The binder covers a surface of 4,4'-diaponeurosporenoate glycosyltransferase that is built from several loops, short pieces of strand and the sides of neighbouring helices. Nonpolar side chains lie there alongside aspartates, an arginine and a glutamine. The binder is a nanobody (VHH) of 118 residues, and it reaches this surface with all three CDR loops. All structures here are computed, and every effect on binding is inferred from those models rather than measured.

Target sequence: MSVIERVGVVVPARDEAALLPRCLGALDAATEWLRVKRPHVRVSVMVVLDSCVDASAVAVGRHPDVLIAPTSAGNVGAARQTGVRRLVVAAAPDWFATTDADSAVPVDWLVHQVDAAASGLHLLLGTVVPDDTEITAPQFARWQARHSDGDGHGYVYGANLGFSRRALDATGGFRPLPAHEDVDFAERVKAVGLRWAASAALPVLTSARTIGRTPDGFAGYLRDDLDGRPVRGA

Starting nanobody: QVQLVESGGGLVRPGGSLRLSCAASGSLLSLIVVGWYRQAPGKQRELVARINHIGSTKYADSVKGRFTISRDNAKNAVYLQMNSLKPEDTAVYYCNAISFYNPSEDYWGQGTQVTVSS

The two are predicted to dock like this:
């Protein structure tokens, strides 16, 4: 069992003033639960405000322990990279986890991340669940059926991704790709031969709204698949 | 494995109120979503209300304004407050949940009868 002492969480955000409060509230709850269950582990949360023009900074400011890094890249890969690099300097994490500003982690999320790291993993691939209050019951059932693979699934979601400092250093981190920067990072970690796992437990709740930020993002997947259209990939 | 036990059903006159409870065998914090469904004789089971782990709720149109779903993490229970009950609310009410640890599976309680009659 490896000893994990410091976890850094990166949350890229672009104009998410409406959803950041529940994202950060869920992270607060997960952090508090981790303090109870693994009291030797310290958590630092970094929100990267990427090209925000709304009240996102105000929403984050209500959480005084959350670190903030502004960027103007307009790109989620670049924002995640800014976040991990700033956390290396600010807190020197042994383990990193990413989630998204439109997402809400389970209360056990950070315990799960720490336990995966302590077991010797260098990459943990999690899953997501759509906010069931934003979709119909048949739409949610179709998502459940599509994600019935369990552990060993083939998905990569930036909203639920964990990796070691060693994985970050060996790969250089996230690239500013127009899409699939999370898949690119995960594949590069696998290519260097570090141990990894895909877990179906503790999916992160994410917004199911069809207002997509990219055509290939999770919102695009839900719109196309849930309307009965064929969808390729995540 | 999640076991769900409903309680609070009974006979009530039109316009009356009932409060249903759903107790879970494990921590309520381990559940993505908890909901209430109902099934009247000869009818399909239908959603009544759902609440997720962050407190967001959804209601069937037929119960909006009359029913309120809530969760109490300290008591490890989800409640359905049913006000202004009508004869068409007569059904068996089932608690349903989806776990963070088995997200592809639904768990169901055994149901509790609600009868609205004069």
């Amino acid at each position: 069992m490896s000893v994990i002492e410091r976890v850094g969480v990166v949350v890229p955000a672009r104009d998410e003033a409406a959803l950041l409060p529940r994202c950060l509230g869920a992270l607060d709850a997960a952090t508090e639960w981790l303090r109870v269950k693994r009291p030797h582990v310290r958590v630092s949360v970094m929100v990267v405000l990427d090209s925000c023009v709304d009240a996102s900074a105000v929403a984050v400011g209500r959480h005084p322990d959350v670190l903030i890094a502004p960027t103007s890249a307009g790109n989620v890969g670049a924002a995640r990279q800014t976040g991990v690099r700033r956390l290396v300097v600010a807190a020197a994490p042994d383990w990193f986890a990413t989630t998204d500003a439109d997402s809400a982690v389970p209360v056990d999320w950070l315990v799960h991340q720490v336990d995966a790291a302590a077991s010797g993993l260098h990459l943990l691939l999690g899953t997501v669940v759509p906010d069931d209050t934003e979709i119909t019951a048949p739409q949610f059932a179709r998502w459940q059926a599509r994600h019935s693979d369990g552990d060993g699934h083939g998905y990569v979601y930036g909203a639920n991704l964990g990796f070691s400092r060693r994985a970050l250093d060996a790969t250089g981190g996230f690239r500013p790709l127009p899409a699939h920067e999370d898949v690119d990072f995960a594949e590069r970690v696998k290519a260097v031969g570090l141990r990894w796992a895909a877990s179906a437990a503790l999916p992160v709740l994410t917004s199911a709204r069809t207002i997509g930020r990219t055509p290939d993002g999770f919102a695009g997947y839900l719109r196309d698949d849930l309307d009965g259209r064929p969808v390729r990939g995540a | 494995q999640v076991q769900l036990v409903e309680s609070g059903g009974g006979l009530v006159r039109p316009g009356g109120s009932l409060r249903l409870s759903c107790a879970a065998s494990g921590s309520l914090l381990s559940l993505i979503v908890v909901g209430w469904y109902r099934q009247a004789p000869g009818k399909q089971r239908e959603l009544v209300a759902r609440i997720n782990h962050i407190g967001s709720t959804k209601y069937a149109d037929s119960v909006k304004g009359r029913f309120t779903i809530s969760r109490d993490n300290a008591k490890n229970a989800v409640y359905l407050q049913m006000n202004s009950l009508k004869p068409e609310d007569t059904a068996v009410y089932y608690c349903n949940a989806i776990s963070f640890y088995n997200p592809s599976e639904d768990y169901w309680g055994q149901g509790t009868q609600v009868t609205v009659s004069s």

Residues are numbered sequentially along each chain, so nanobody positions do not follow an antibody numbering scheme. Each design is made from the running best and compared with it, beginning with the starting nanobody.

The first design combines F100H and P103T in CDR3, and predicted affinity is far lower. At the start, the binder's Phe100 lies against the target's Pro106, Leu202 and Pro203 and makes a backbone-to-backbone hydrogen bond with Leu202. The binder's Pro103 also rests on Pro203, while its backbone bonds to the target's Gln144. The variant cannot be placed reliably on the target. Histidine brings polarity to a nonpolar patch and threonine removes proline's restraint on the loop, so either could be responsible.

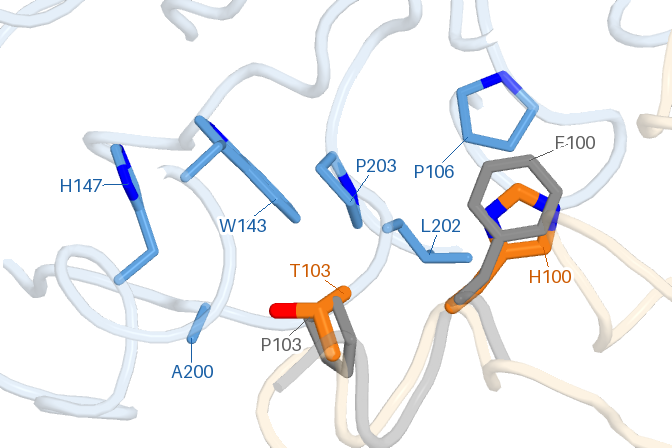
F100H and P103T near the target's Pro106, Leu202 and Pro203, with old side chains in gray, new ones in orange and target residues in blue. Here and below, any dashes link polar atoms that lie close in one sampled model; the description keeps to bonds found in a majority of the models.

S104A, also in CDR3, is predicted to boost binding. The binder's Ser104 sits against the target's Ser148, and alanine keeps that contact. The serine hydroxyl has no hydrogen bond to the target to lose, which may make it dispensable, but the contacts do not explain the gain. This design becomes the running best.

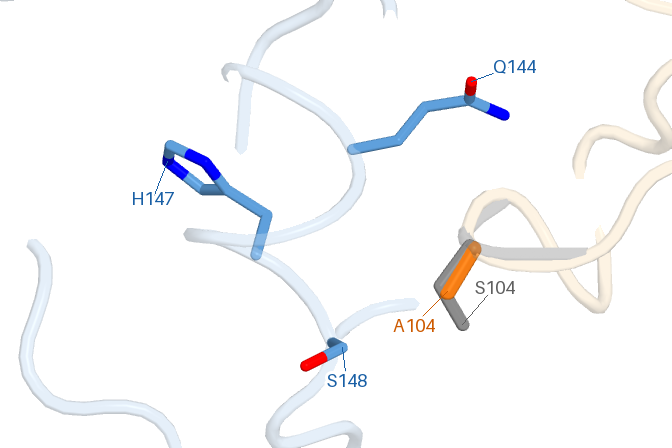
S104A beside the target's Gln144, His147 and Ser148.

With I32M in CDR1, predicted affinity falls sharply. The binder's Ile32 only grazes the target's Val129 and Pro203 in the running best, yet methionine leaves the complex without a dependable model. Such light contact hardly accounts for the loss. One possibility is that the compact, branched isoleucine supports the shape of the binding loops in a way that a longer, flexible chain cannot.

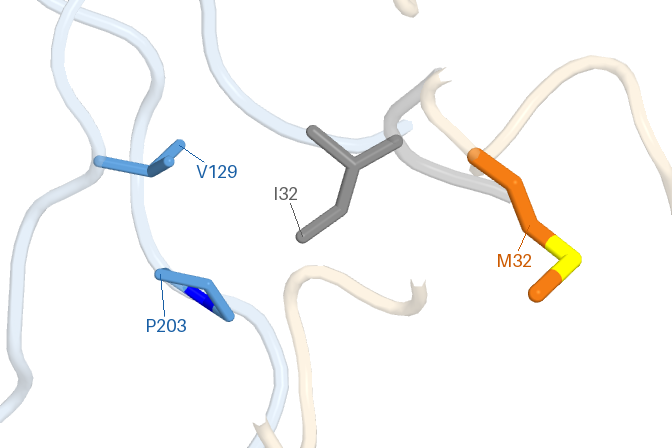
I32M near the target's Val129 and Pro203, with the variant laid onto the earlier design's pose.

Predicted affinity is higher with D106T in CDR3. The binder's Asp106 hydrogen-bonds to the target's Gln144, whereas threonine makes only faint contact with it in this model. The gain therefore does not come from added contact. It may help to remove a charge from the edge of the interface, since glutamine does not need a charged partner. Thr106 joins Ala104 in the running best.

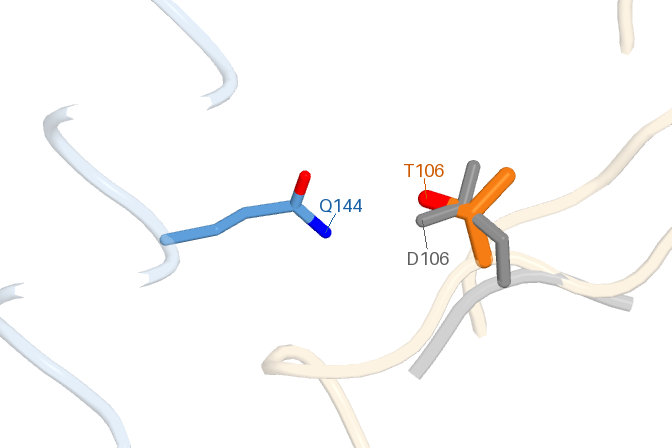
D106T next to the target's Gln144.

Pairing H53F with I54L in CDR2 is predicted to boost binding. The binder's His53 lies on the target's Ala104 and Leu205 and hydrogen-bonds to the backbone of Val105. Phenylalanine gives up that bond and packs against all three residues, while Leu54 takes over the isoleucine's contacts with the target's Arg22 and Ala104. Nearby, the binder's Asn52 gains contact with the target's Asp132, and the binder's Lys58 loses contact with the target's Thr133. A nonpolar ring plausibly suits this mostly nonpolar spot, although the two replacements cannot be credited separately. Both are carried forward.

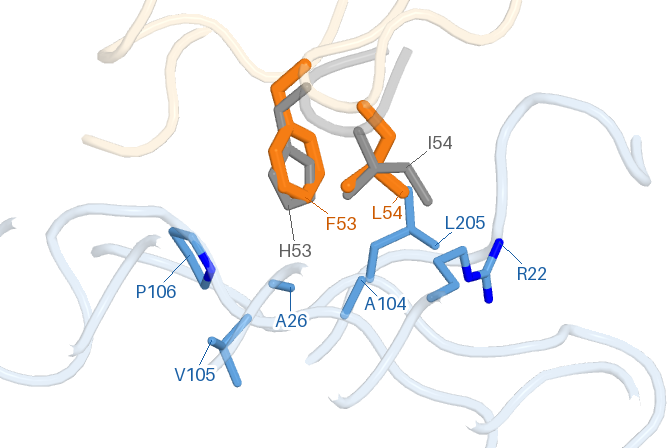
H53F and I54L among the target's Arg22, Ala104, Val105 and Leu205.

Y101W in CDR3 leaves predicted affinity about the same. The binder's Tyr101 hydrogen-bonds to the target's Asp108 and leans on Leu202. Tryptophan drops the bond but spreads over Asp108, Ala201 and Leu202. Elsewhere, the binder's Arg50 loses a hydrogen bond to the backbone of the target's Asp132. Broader packing may offset the lost polar contacts, and the running best keeps tyrosine.

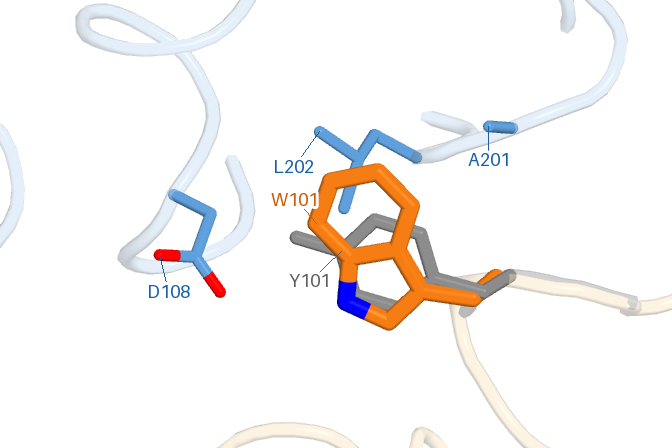
Y101W against the target's Asp108, Ala201 and Leu202.

L54R in CDR2 is predicted to diminish binding greatly. The binder's Leu54 rests on the target's Arg22 and Ala104, and with arginine no convincing arrangement of the two proteins emerges. The replacement would bring a positive charge close to that of Arg22, so repulsion is a likely cause. Leucine and isoleucine can both lie along the hydrocarbon part of the target's arginine without that penalty.

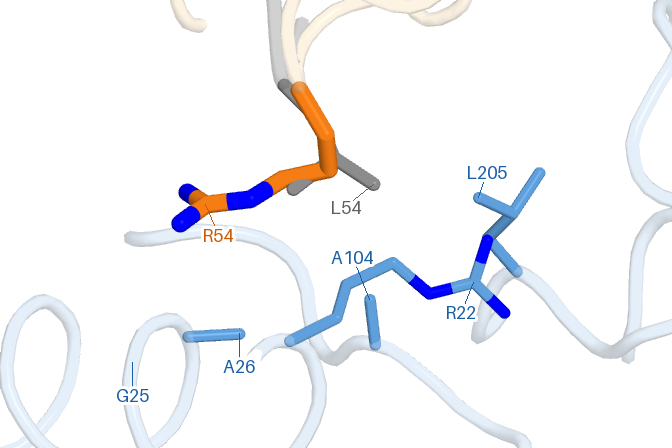
L54R near the target's Arg22, Ala104 and Leu205.

A design with I32L in CDR1 and I98Q in CDR3 has much lower predicted affinity. In the running best, the binder's Ile32 contacts the target's Val129, and the binder's Ile98 contacts the target's Phe140. The variant's placement is too uncertain to show new contacts. Glutamine would put a polar amide against an aromatic ring, and leucine shifts the branch point at a position already sensitive to methionine. The loss could come from either or both.

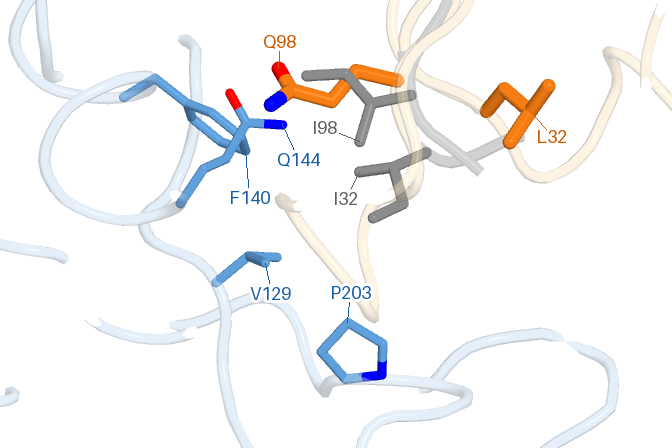
I32L and I98Q near the target's Val129 and Phe140, with the variant laid onto the earlier design's pose.

I98F lowers predicted affinity. Where the binder's Ile98 touches only the target's Phe140, phenylalanine also reaches Ala141 and Gln144, and the binder's Val33 picks up contacts with the target's Asp132 and Phe140. However, the binder's Thr106 loses the hydrogen bond to Gln144 that it has in the current running best. The larger ring may crowd this helix and disturb its neighbours, so that wider contact gives a poorer fit. Isoleucine stays.

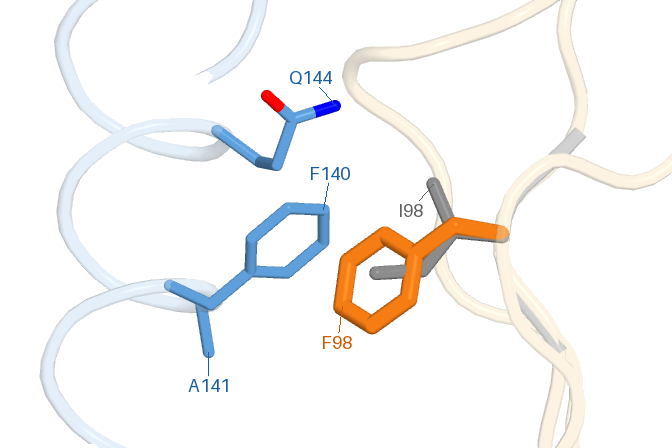
I98F beside the target's Phe140, Ala141 and Gln144.

Predicted affinity is far lower with Y101L. The binder's tyrosine bonds to the target's Asp108 and packs against Leu202, while leucine does neither and merely brushes Ala201. Tryptophan is tolerated without the hydrogen bond, so losing that bond is unlikely to be the whole explanation. The position seems to need the reach and flat face of a large aromatic side chain.

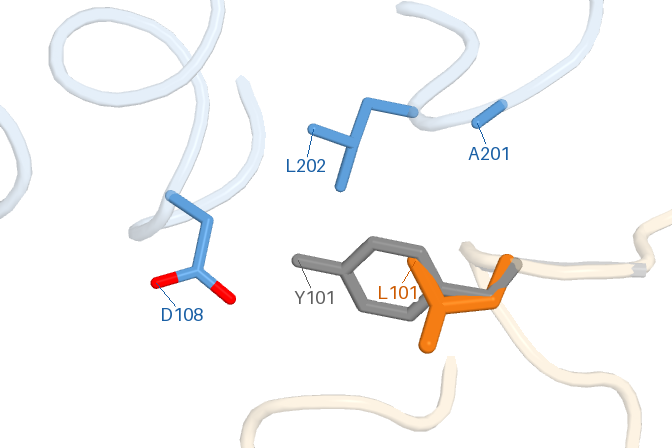
Y101L near the target's Asp108, Ala201 and Leu202.

Together, F100K and Y101D are predicted to diminish binding severely. The two binder rings they remove cover the target's Pro106, Leu202 and Pro203, with Tyr101 also bonding to Asp108, and the variant yields no trustworthy complex. Lysine would carry a charge onto the nonpolar patch, and aspartate would face the like charge of Asp108. Both look unfavorable, though their effects are not separated here.

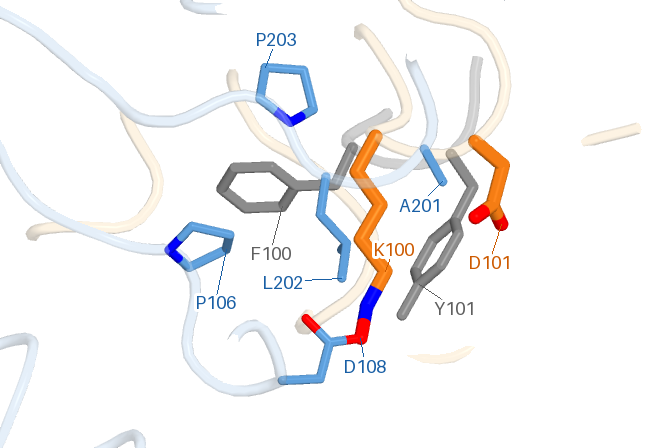
F100K and Y101D near the target's Pro106, Asp108, Leu202 and Pro203.

L29M in CDR1 makes no appreciable difference to predicted affinity. The binder's Leu29 is only just in reach of the target's Val107 in the running best, and methionine settles against both Val107 and Trp33. The extra contact brings no evident benefit, which suggests that this position is peripheral. The running best retains leucine.

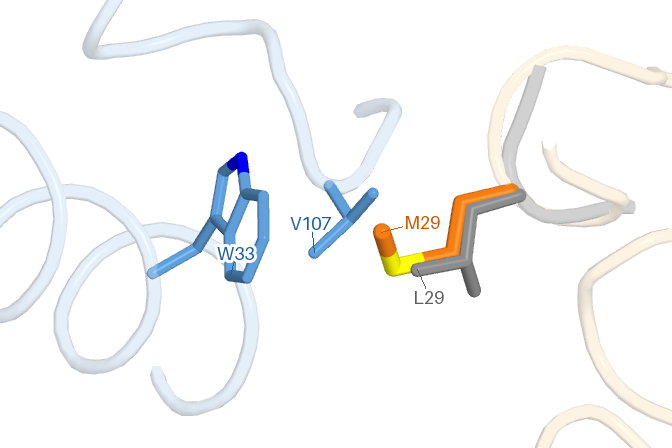
L29M beside the target's Trp33 and Val107.

Combining R50N in CDR2 with F100W in CDR3 causes a large drop in predicted affinity. The binder's Arg50 lies against the target's Asp132, forming a salt bridge with its side chain and a hydrogen bond with its backbone. The binder's Phe100 covers the target's Pro106, Leu202 and Pro203. The modelled position of the variant is unreliable. Asparagine is short and uncharged and cannot replace the salt bridge, while tryptophan may be too bulky for the phenylalanine site, but neither can be singled out.

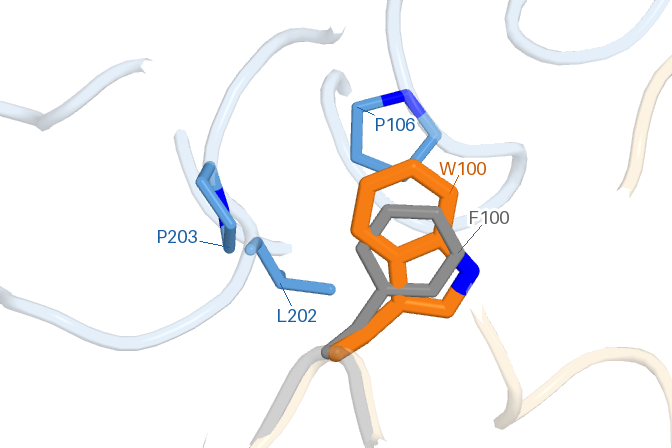
F100W, one of this design's replacements, near the target's Pro106, Leu202 and Pro203.

A104S with E105P in CDR3 is predicted to diminish binding. Like alanine, the binder's Ser104 contacts the target's Ser148, and here it adds hydrogen bonds from its own backbone to Gln144 and to the backbone of His147. The binder's Glu105 scarcely meets Gln144, whereas Pro105 bonds to it through the backbone. The binder's Ile32 gains contact with the target's Pro203, but the binder's Arg50 loses its bond to the backbone of Asp132. The new bonds may come at the cost of a strained loop or a slightly shifted binder.

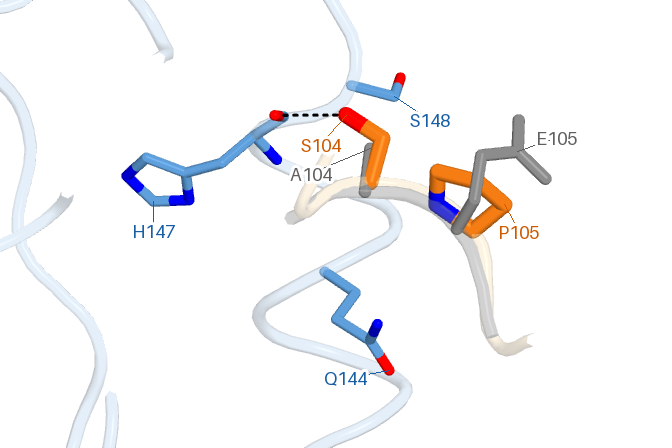
A104S and E105P along the target's Gln144, His147 and Ser148.

With N52E in CDR2, predicted affinity is much lower. In the running best, the binder's Asn52 sits against the target's Asp132 and hydrogen-bonds to it. Glutamate gives no credible bound model. It is longer, cannot normally donate that hydrogen bond, and would place a negative charge beside the aspartate, so it probably repels the residue that asparagine holds.

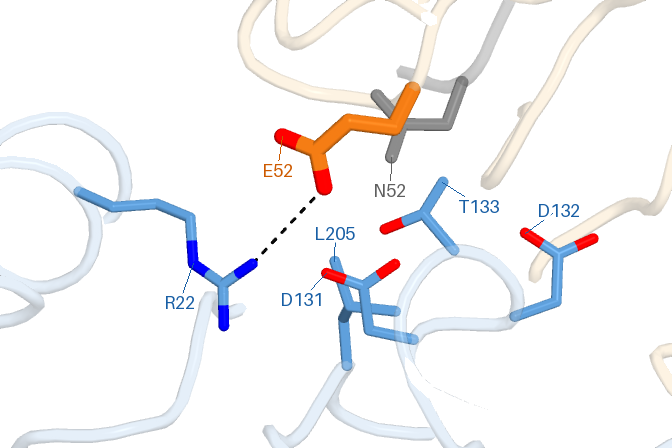
N52E near the target's Asp131, Asp132 and Thr133.

A104S on its own leaves predicted affinity essentially unchanged. Alanine and serine at this binder position both rest on the target's Ser148. This points to Pro105, alone or in combination, as the source of the loss in the paired design. It also shows that alanine's earlier advantage is not reproduced in this background, so any preference between the two small residues is uncertain. Alanine stays.

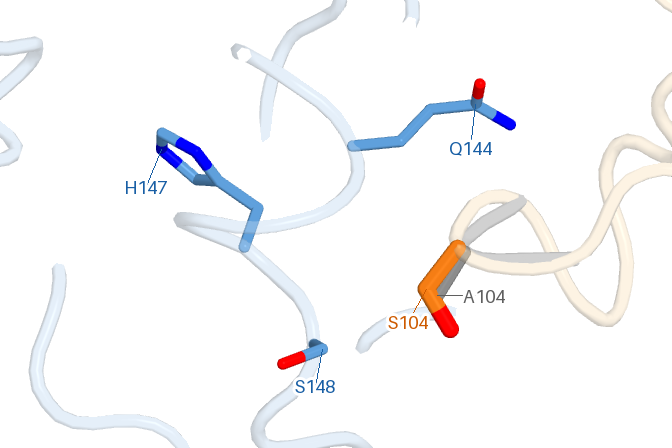
A104S alone, beside the target's Gln144, His147 and Ser148.

The best design overall carries H53F, I54L, S104A and D106T. Its predicted affinity is far higher than that of the starting nanobody, and its interface is modelled with confidence.

Final nanobody: QVQLVESGGGLVRPGGSLRLSCAASGSLLSLIVVGWYRQAPGKQRELVARINFLGSTKYADSVKGRFTISRDNAKNAVYLQMNSLKPEDTAVYYCNAISFYNPAETYWGQGTQVTVSS

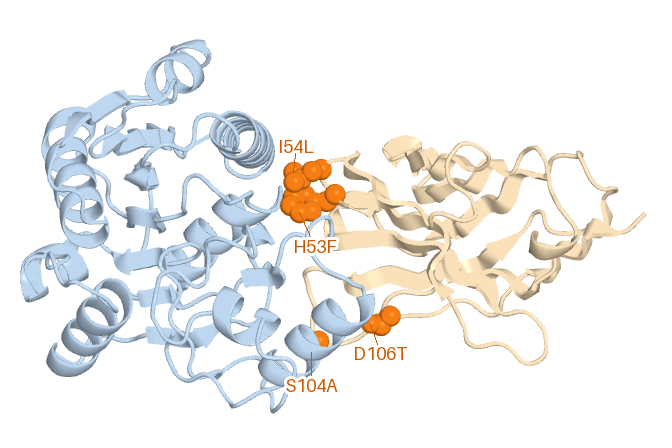
The whole final complex, with the target in pale blue, the binder in pale orange and the side chains that differ from the start as orange spheres.

The predictions favor a binder that covers this target's nonpolar patches and complements its charges. In CDR3, they favor a large aromatic residue at 101, tyrosine or tryptophan, against the target's Asp108 and Leu202. They also support keeping Phe100 and Pro103 over the target's Pro203 region, although both are only ever changed alongside another position. Isoleucine is the best option seen at 98, against the target's Phe140, and at 32 in CDR1, against the target's Val129. Along the target helix bearing Gln144, the models favor a small residue at binder position 104 and threonine over aspartate at 106. Binder position 29 accepts leucine or methionine.

In CDR2, the favored arrangement is the nonpolar pair Phe53 and Leu54 over the target's Ala104, with Arg50 and Asn52 offering a positive charge and a hydrogen-bond donor to the target's Asp132. The predictions argue against like charges facing the target's Arg22 or Asp132, leucine at binder position 101, methionine at 32, phenylalanine at 98 and probably proline at 105. Throughout, they favor matching shape and charge over simply adding contacts.